User: The target is UPF0122 protein E5Z56_06135 from Ruminococcus: MEKNIENSLLLDFYGELLTDKVRYATEMYYNDDLSLSEIADDMGITRQGVRDLIKRAEGNLQTFEEKLGLHKRFVETQEGLSKLKKSLEETKCVLDKEDKSSVIAKVDEMTLVVNELLNQE

The starting nanobody, numbered sequentially along its chain: DVQLVESGGGSVQAGGSLRLSCAASGKTSNIPAMGWFRQAPGKEREGVAAGNTVEDRTYYADSVKGRFTVSLDNAENTVYLQMNSLKPEDTALYYCAALQPRRLGPGSPRTRVYWGQGTQVTVSS

Modelled complex:
Amino acid sequence: MEKNIENSLLLDFYGELLTDKVRYATEMYYNDDLSLSEIADDMGITRQGVRDLIKRAEGNLQTFEEKLGLHKRFVETQEGLSKLKKSLEETKCVLDKEDKSSVIAKVDEMTLVVNELLNQE
Amino acid sequence: DVQLVESGGGSVQAGGSLRLSCAASGKTSNIPAMGWFRQAPGKEREGVAAGNTVEDRTYYADSVKGRFTVSLDNAENTVYLQMNSLKPEDTALYYCAALQPRRLGPGSPRTRVYWGQGTQVTVSS
């Protein structure tokens, strides 16, 4: 069974929406990098049972993303914020050439807000 | 934090209808999705329906498609679940959920899910 990096990312968005057994097996597989056999031993079920749980999770995660689009929205937001941050930094360089310290301070404040949005927790 | 309050549960005969609502309060910025889960006695919690707060995109479990409709009022941070053609199998404790990303940085995001206390729906045959 092949690990898909997209499914790992979707697990971060939708993992709480999976049923408990499905999520548990899938997190051990993707986040803890355990083998199907190790997961099967931990859960007290067969290796095929673990494969079935993970395949179900992967299908559910793809369906959630197809229907809700939260990962796509996150990526687009991150790309937009990064582009904005770059533009603010470039504007600050232009203003520094004009030696307007109060304007530079305002740009620094806006950059701080952008950085906080990019790292929101 | 986010606090969720559900209402609208109750008892109804099979074929009937109920409407659940769930209002979010607190730090409600950046909640890209809200939805409904349910848990029947002796079963695992399962997803029922969810909606994207920005786009008109929705998710429905196969067991409720065509019978249940999720809708959102973004101005009130409220999600609704219209449940029609109810069956005894729909009997469960229904939970509201809100998904809030914890990180927007370049690494993997971590989503926090806030849960309501649940509202009981009982469908008698």

Advisor: All structures and binding changes here are computed predictions, not observations.

User: In the binder, CDR1's P32 rests on target L70. In CDR2, R57 lies against target K67 and L68 and hydrogen-bonds to the E65–K67 backbone, while Y59 covers target F64 and L68. P32I+R57G+Y59H: keep or toss, binding-wise?

Advisor: Toss; predicted binding worsens. The mutant has no reliable pose, so its contacts are unknown. Shrinking two CDR2 side chains may weaken the hold around target L68.

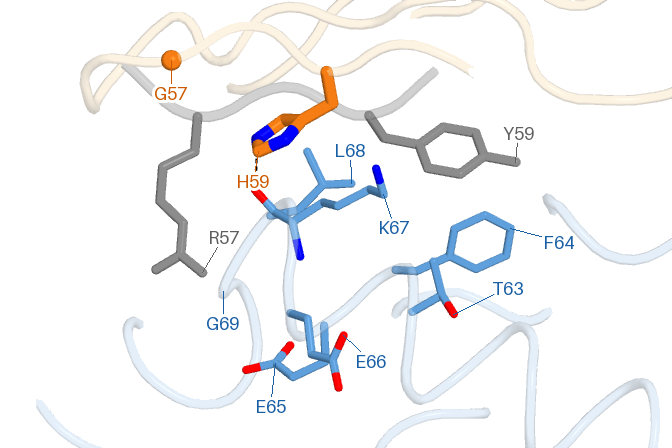
R57G and Y59H near target F64, K67 and L68, with old side chains gray, new ones orange and target residues blue. Each close-up shows one of several predicted models, with close polar atoms joined by dashes; the text follows the consensus of the predictions, so the two can differ.

User: In CDR3, P101 has no steady partner and V113 touches target E16. After P101L+V113T, does binding go down?

Advisor: No, predicted binding rises sharply, and this becomes the working design. L101 settles against target F13 and F74, while T113 touches target L17 and hydrogen-bonds to E16 through its backbone. Covering two aromatic rings with leucine plausibly helps, though neither mutation is tested alone.

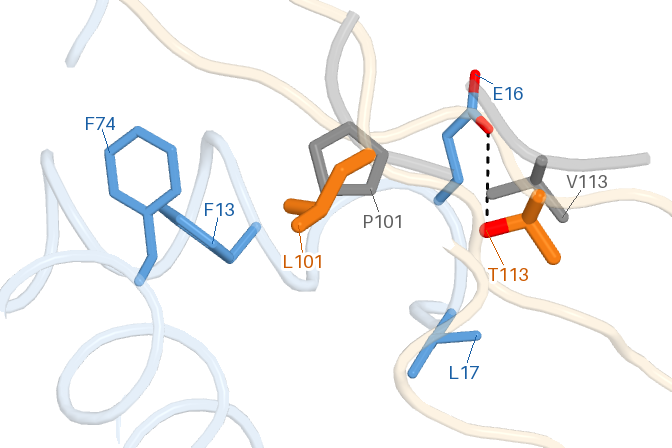
P101L and V113T beside target F13, E16, L17 and F74.

User: R57 bonds to the target's E66 and K67 backbone, and CDR3's L99 sits on target Y14 and L17. Might R57Y+L99N make a weaker binder?

Advisor: Yes, a much weaker one is predicted, with no trustworthy pose. Polar asparagine probably suits that hydrophobic spot poorly, and position 57 loses its flexible, positive side chain.

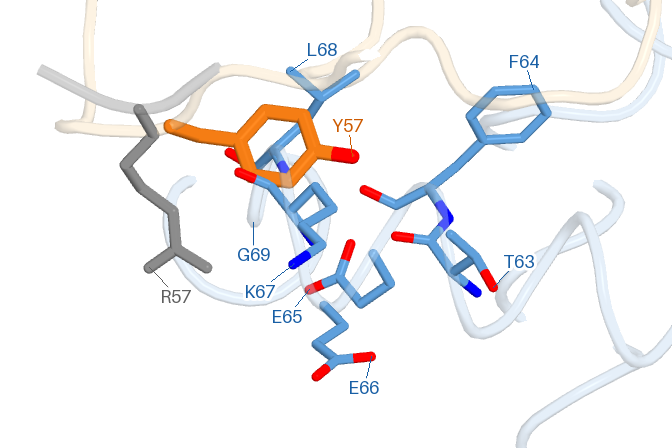
R57Y, laid onto the earlier pose, near target E66, K67 and L68.

User: CDR2's E55 lies near the like-charged target E76, and R57 and L99 have those same partners. Tell me plainly whether E55L+R57H+L99G helps or harms.

Advisor: It harms predicted binding greatly, and no dependable pose emerges. Any relief of charge repulsion seems outweighed, perhaps by losing the arginine and leucine again.

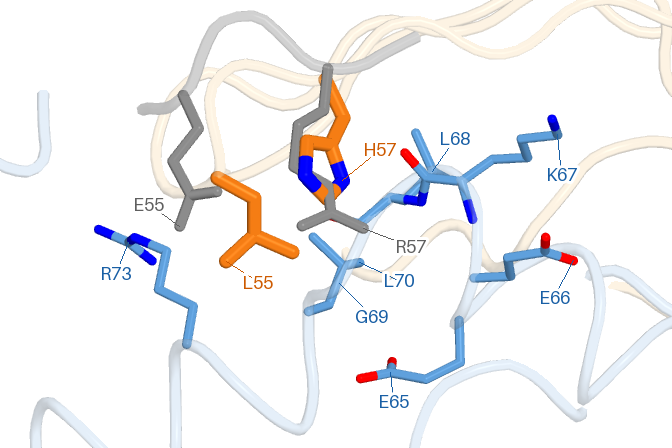
E55L and R57H, laid onto the earlier pose, near target K67, L68 and R73.

User: In CDR2, G51 grazes target L68, N52 hydrogen-bonds to that residue's backbone, and Y59 spans target T63, F64, K67 and L68. Does G51R+N52L+Y59F bind less well than the working design?

Advisor: Yes, far less well in the model. R51 finds no steady partner, L52 touches target L68 without the hydrogen bond, and F59 retains only target T63 and K67. Binder A33 and A50 also lose contact, suggesting a general loosening around target L68 and L70.

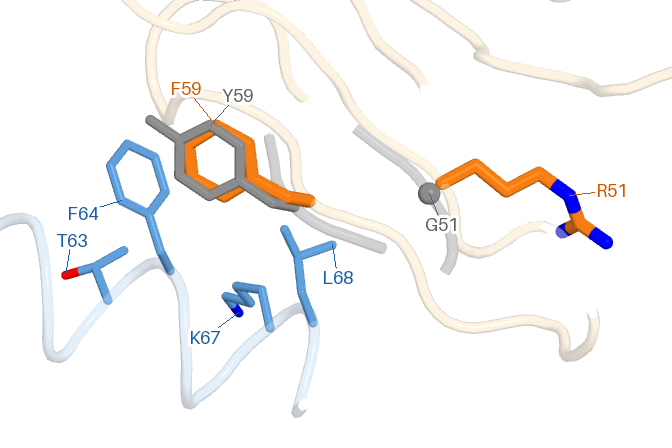
G51R and Y59F near target T63, F64, K67 and L68.

User: Binder V54 touches target R73 and Q120, T58 skims target K67 and L68, and P109 rests on target F13 and F74. True or false: V54S+T58E+P109L would outperform the working design.

Advisor: False, it is expected to underperform. S54 only brushes target R73 and E121, E58 stays marginal, and L109 keeps target F74 but loses F13. Reduced hydrophobic contact may be the cost.

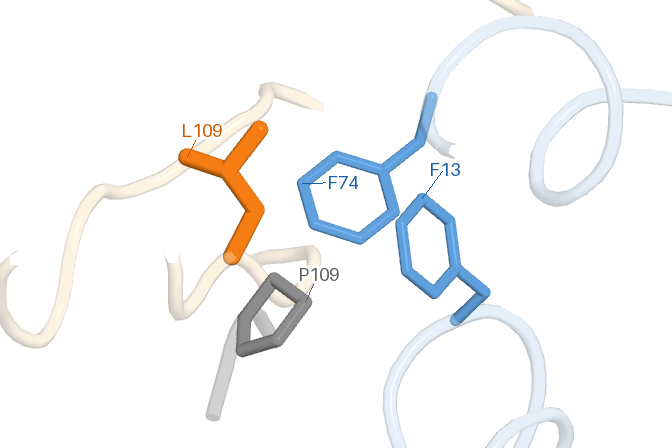
P109L beside target F13 and F74.

User: R57 and Y59 hold the stretch around target K67 and L68, and L101 covers target F13 and F74. R57G+Y59R+L101Y: keep or toss?

Advisor: Toss; computed binding worsens greatly, with no reliable pose. The mutations disturb two contact patches at once, so the blame cannot be divided.

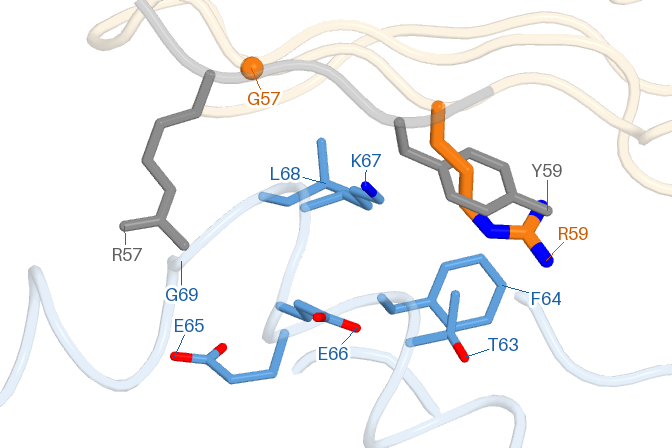
R57G and Y59R near target F64, E66, K67 and L68.

User: L101 and P109 share target F13 and F74, while R112 grazes target E16. Does binding drop after L101P+P109A+R112Y?

Advisor: Yes, predicted binding drops steeply and the pose is uncertain. Restoring proline at 101 probably uncovers the aromatic pair, though the other mutations may contribute.

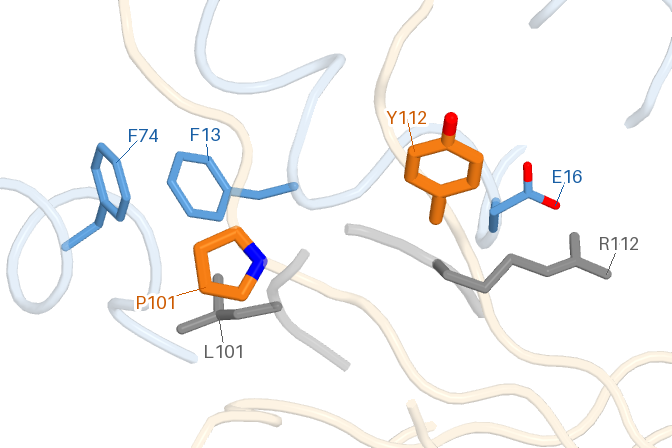
L101P and R112Y near target F13, E16 and F74.

User: CDR1's T28 and CDR3's G105 have no steady partners, and V54 touches target R73 and Q120. Would T28I+V54I+G105N weaken the binder?

Advisor: Not weaker; stronger, by prediction, so this is the new working design. I28 remains free, I54 lies against target R73, and N105 brushes target Q78. Framework contacts rearrange too, but none of this clearly explains the gain.

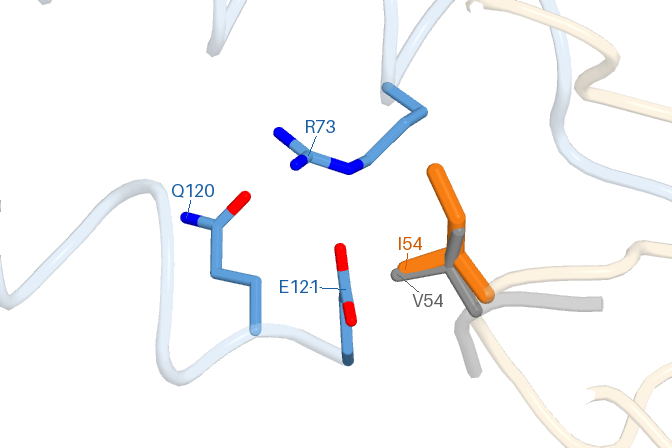
V54I near target R73, Q120 and E121.

User: N52 bonds to the target's L68 backbone and touches L70. P109 contacts target D12, F13 and F74, and T113 touches target E16. Does N52Q+P109V+T113V help or harm?

Advisor: Neither, really: predicted binding is about level, and the working design stays. The pose shifts. Q52 keeps both contacts and adds a hydrogen bond to target R73, V109 covers target F13 and F74, and V113 makes a backbone bond to target E16. Either amide seems to serve at 52, and the tie hints that L101 mattered more than T113 earlier.

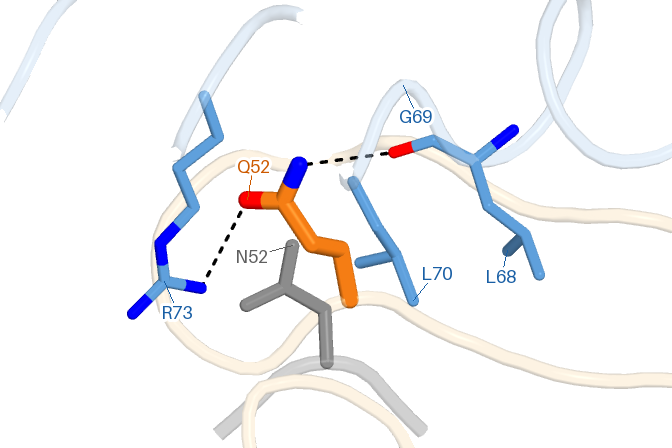
N52Q beside target L68, L70 and R73.

User: In CDR3, L101 lies on target F13 and F74, P106 skims target Q78, and S108 skims target L9. Does L101V+P106F+S108T bind less well than the working design?

Advisor: Yes, less well in the prediction. V101 still reaches both rings, but F106 and T108 find no steady partners. Shorter valine may fill the site less snugly, though the contacts leave the cause open.

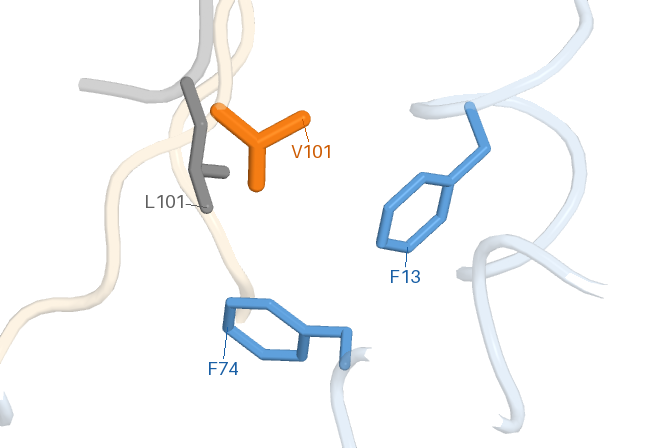
L101V against target F13 and F74.

User: P32 now only grazes target L70, S108 skims target L9, and P109 contacts target D12, F13 and F74. True or false: P32V+S108R+P109G would outperform the working design.

Advisor: True, it is predicted to, and it becomes the working design. In a shifted pose, V32 rests on target L70, R108 forms a salt bridge with target D12, and G109 only brushes proline's former partners. Glycine's flexibility may help the arginine reach the acid, but no mutation earns the credit alone.

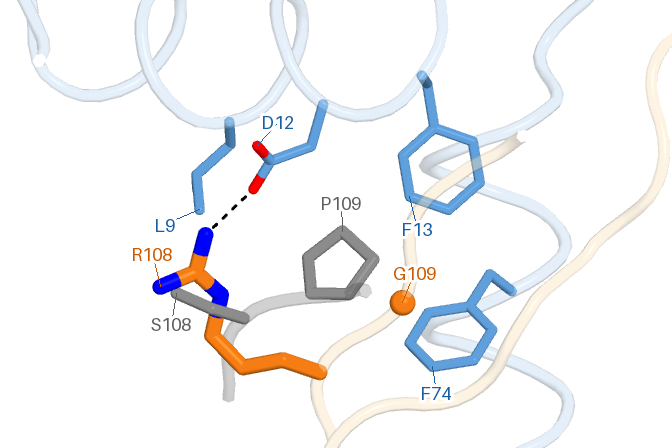
S108R and P109G near target L9, D12, F13 and F74.

User: In CDR3, L104 has no steady partner, G107 brushes target F74 and Q78, and R112 grazes target E16. L104F+G107P+R112Y: keep or toss?

Advisor: Toss; modelled binding is far worse. None of the new residues holds a steady contact, and the binder's framework loses its E44 salt bridge to target R56 and its R45 bond to the target's L17 backbone. Proline may force the loop into a less suitable shape.

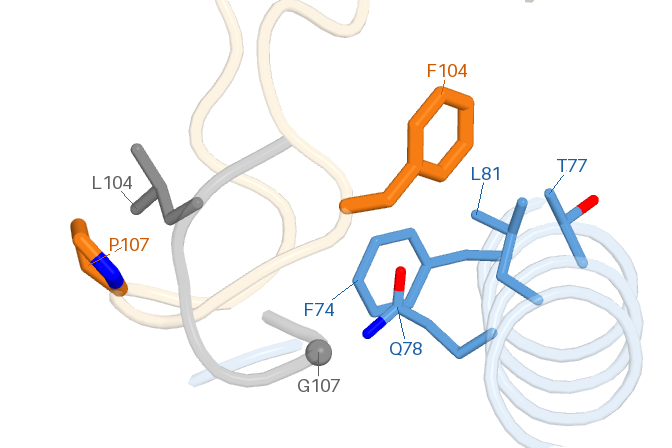
L104F and G107P near target F74, T77 and Q78, with the old binder laid onto the new pose.

User: R57 contacts target K67 and L68 and bonds to the E66 and K67 backbone, while G109 skims target D12, F13 and F74. Does binding fall with R57W+G109E?

Advisor: Yes, predicted binding falls a long way. W57 still touches target K67 and L68 but makes no hydrogen bonds, and E109 presses against target F13 and F74. An acid beside those rings and near target D12 is probably unwelcome, as may be a bulky neutral residue at 57.

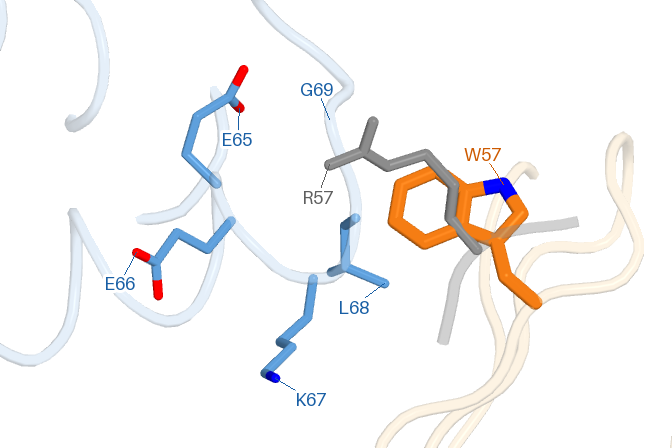
R57W beside target E66, K67 and L68.

User: CDR3's T111 touches target F13 and hydrogen-bonds to the D12 and F13 backbone, while R112 grazes target E16. Might T111Y+R112M give a weaker binder?

Advisor: Yes, a weaker one is expected. The pose shifts, Y111 lies on target D12 and F13 without those bonds, and M112 has no steady partner. Threonine's small hydroxyl side chain likely fits close to the backbone where tyrosine cannot.

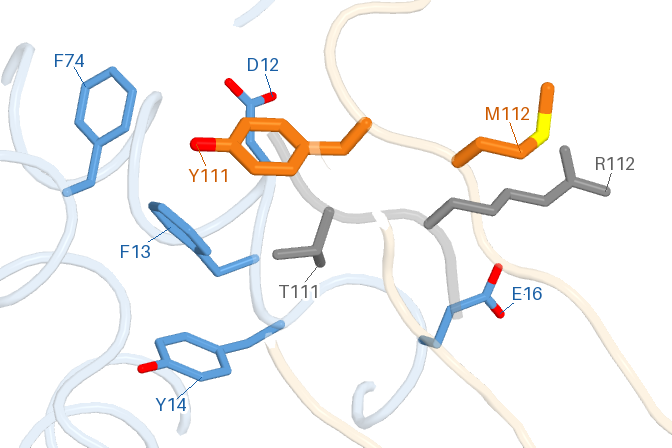
T111Y and R112M near target D12, F13 and E16.

User: T58 skims target K67 and L68, while CDR3's R110 touches target D12 and forms a salt bridge with E16. Plainly, does T58I+R110I help or harm?

Advisor: It harms predicted binding badly. I58 stays marginal, and I110 touches target D12, F13 and F74 but cannot pair with E16. The added hydrophobic contact apparently does not replace the charge pair.

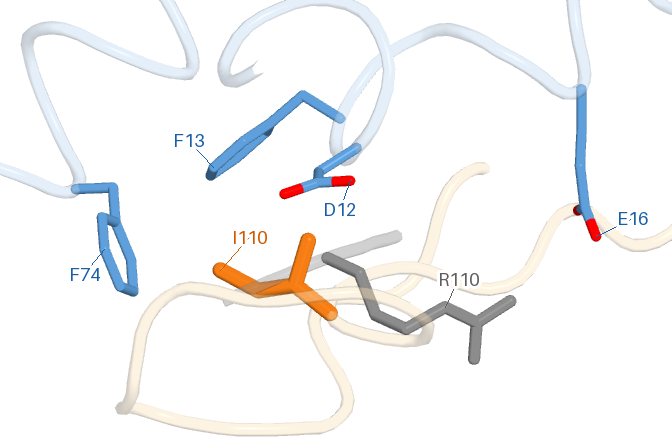
R110I near target D12, F13, E16 and F74.

User: R57 still holds the target's E66–L68 stretch, and N105 now hydrogen-bonds to the target's N119 backbone. Does R57K+N105D bind less well than the working design?

Advisor: No, about as well in the model, and the working design stays. K57 touches target L68 and sits near the like-charged K72, while D105 has no steady partner. The backbone bonds from both positions vanish, so a long, positive side chain at 57 may matter more than those bonds.

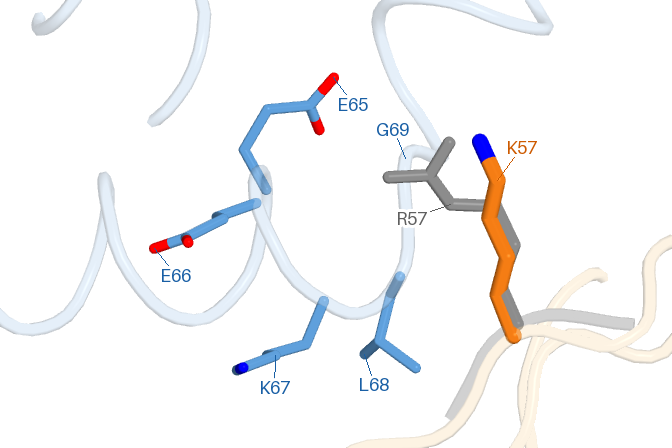
R57K beside target E66, K67 and L68.

User: Which design comes out best, and what does this target want?

Advisor: The best carries T28I+P32V+V54I+P101L+G105N+S108R+P109G+V113T, with a confidently modelled interface and far better predicted binding than the start: DVQLVESGGGSVQAGGSLRLSCAASGKISNIVAMGWFRQAPGKEREGVAAGNTIEDRTYYADSVKGRFTVSLDNAENTVYLQMNSLKPEDTALYYCAALQLRRLNPGRGRTRTYWGQGTQVTVSS

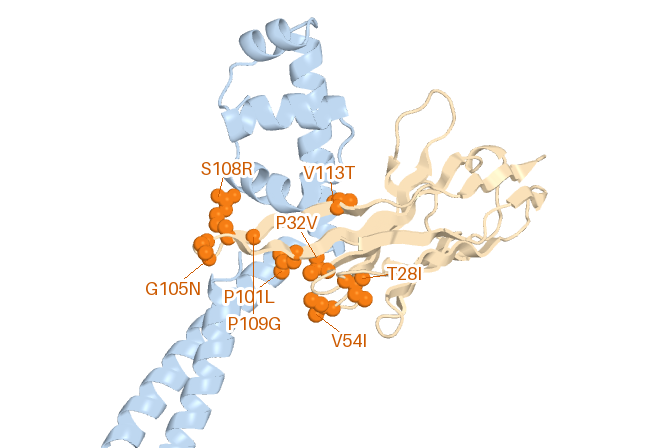
The final complex, with the target pale blue, the binder pale orange and side chains that differ from the start as orange spheres.

The predictions favor hydrophobic cover with well-placed positive charges, although mutations come in groups and individual roles remain inferences. In CDR3, they favor leucine at 101 on target F13 and F74, leucine at 99 on target L17, arginines at 108 and 110 for target D12 and E16, and threonine at 111 against the target backbone.

Around target L68 and L70, they favor small hydrophobic residues at binder positions 32, 33 and 50, an amide at 52, arginine or lysine at 57, and tyrosine at 59.

They weigh against glycine or rings at 57, losing leucine at 99 or 101, proline at 107, an acid at 109, and giving up R110 or R112. Extra hydrophobic bulk with no partner to meet shows no consistent predicted benefit.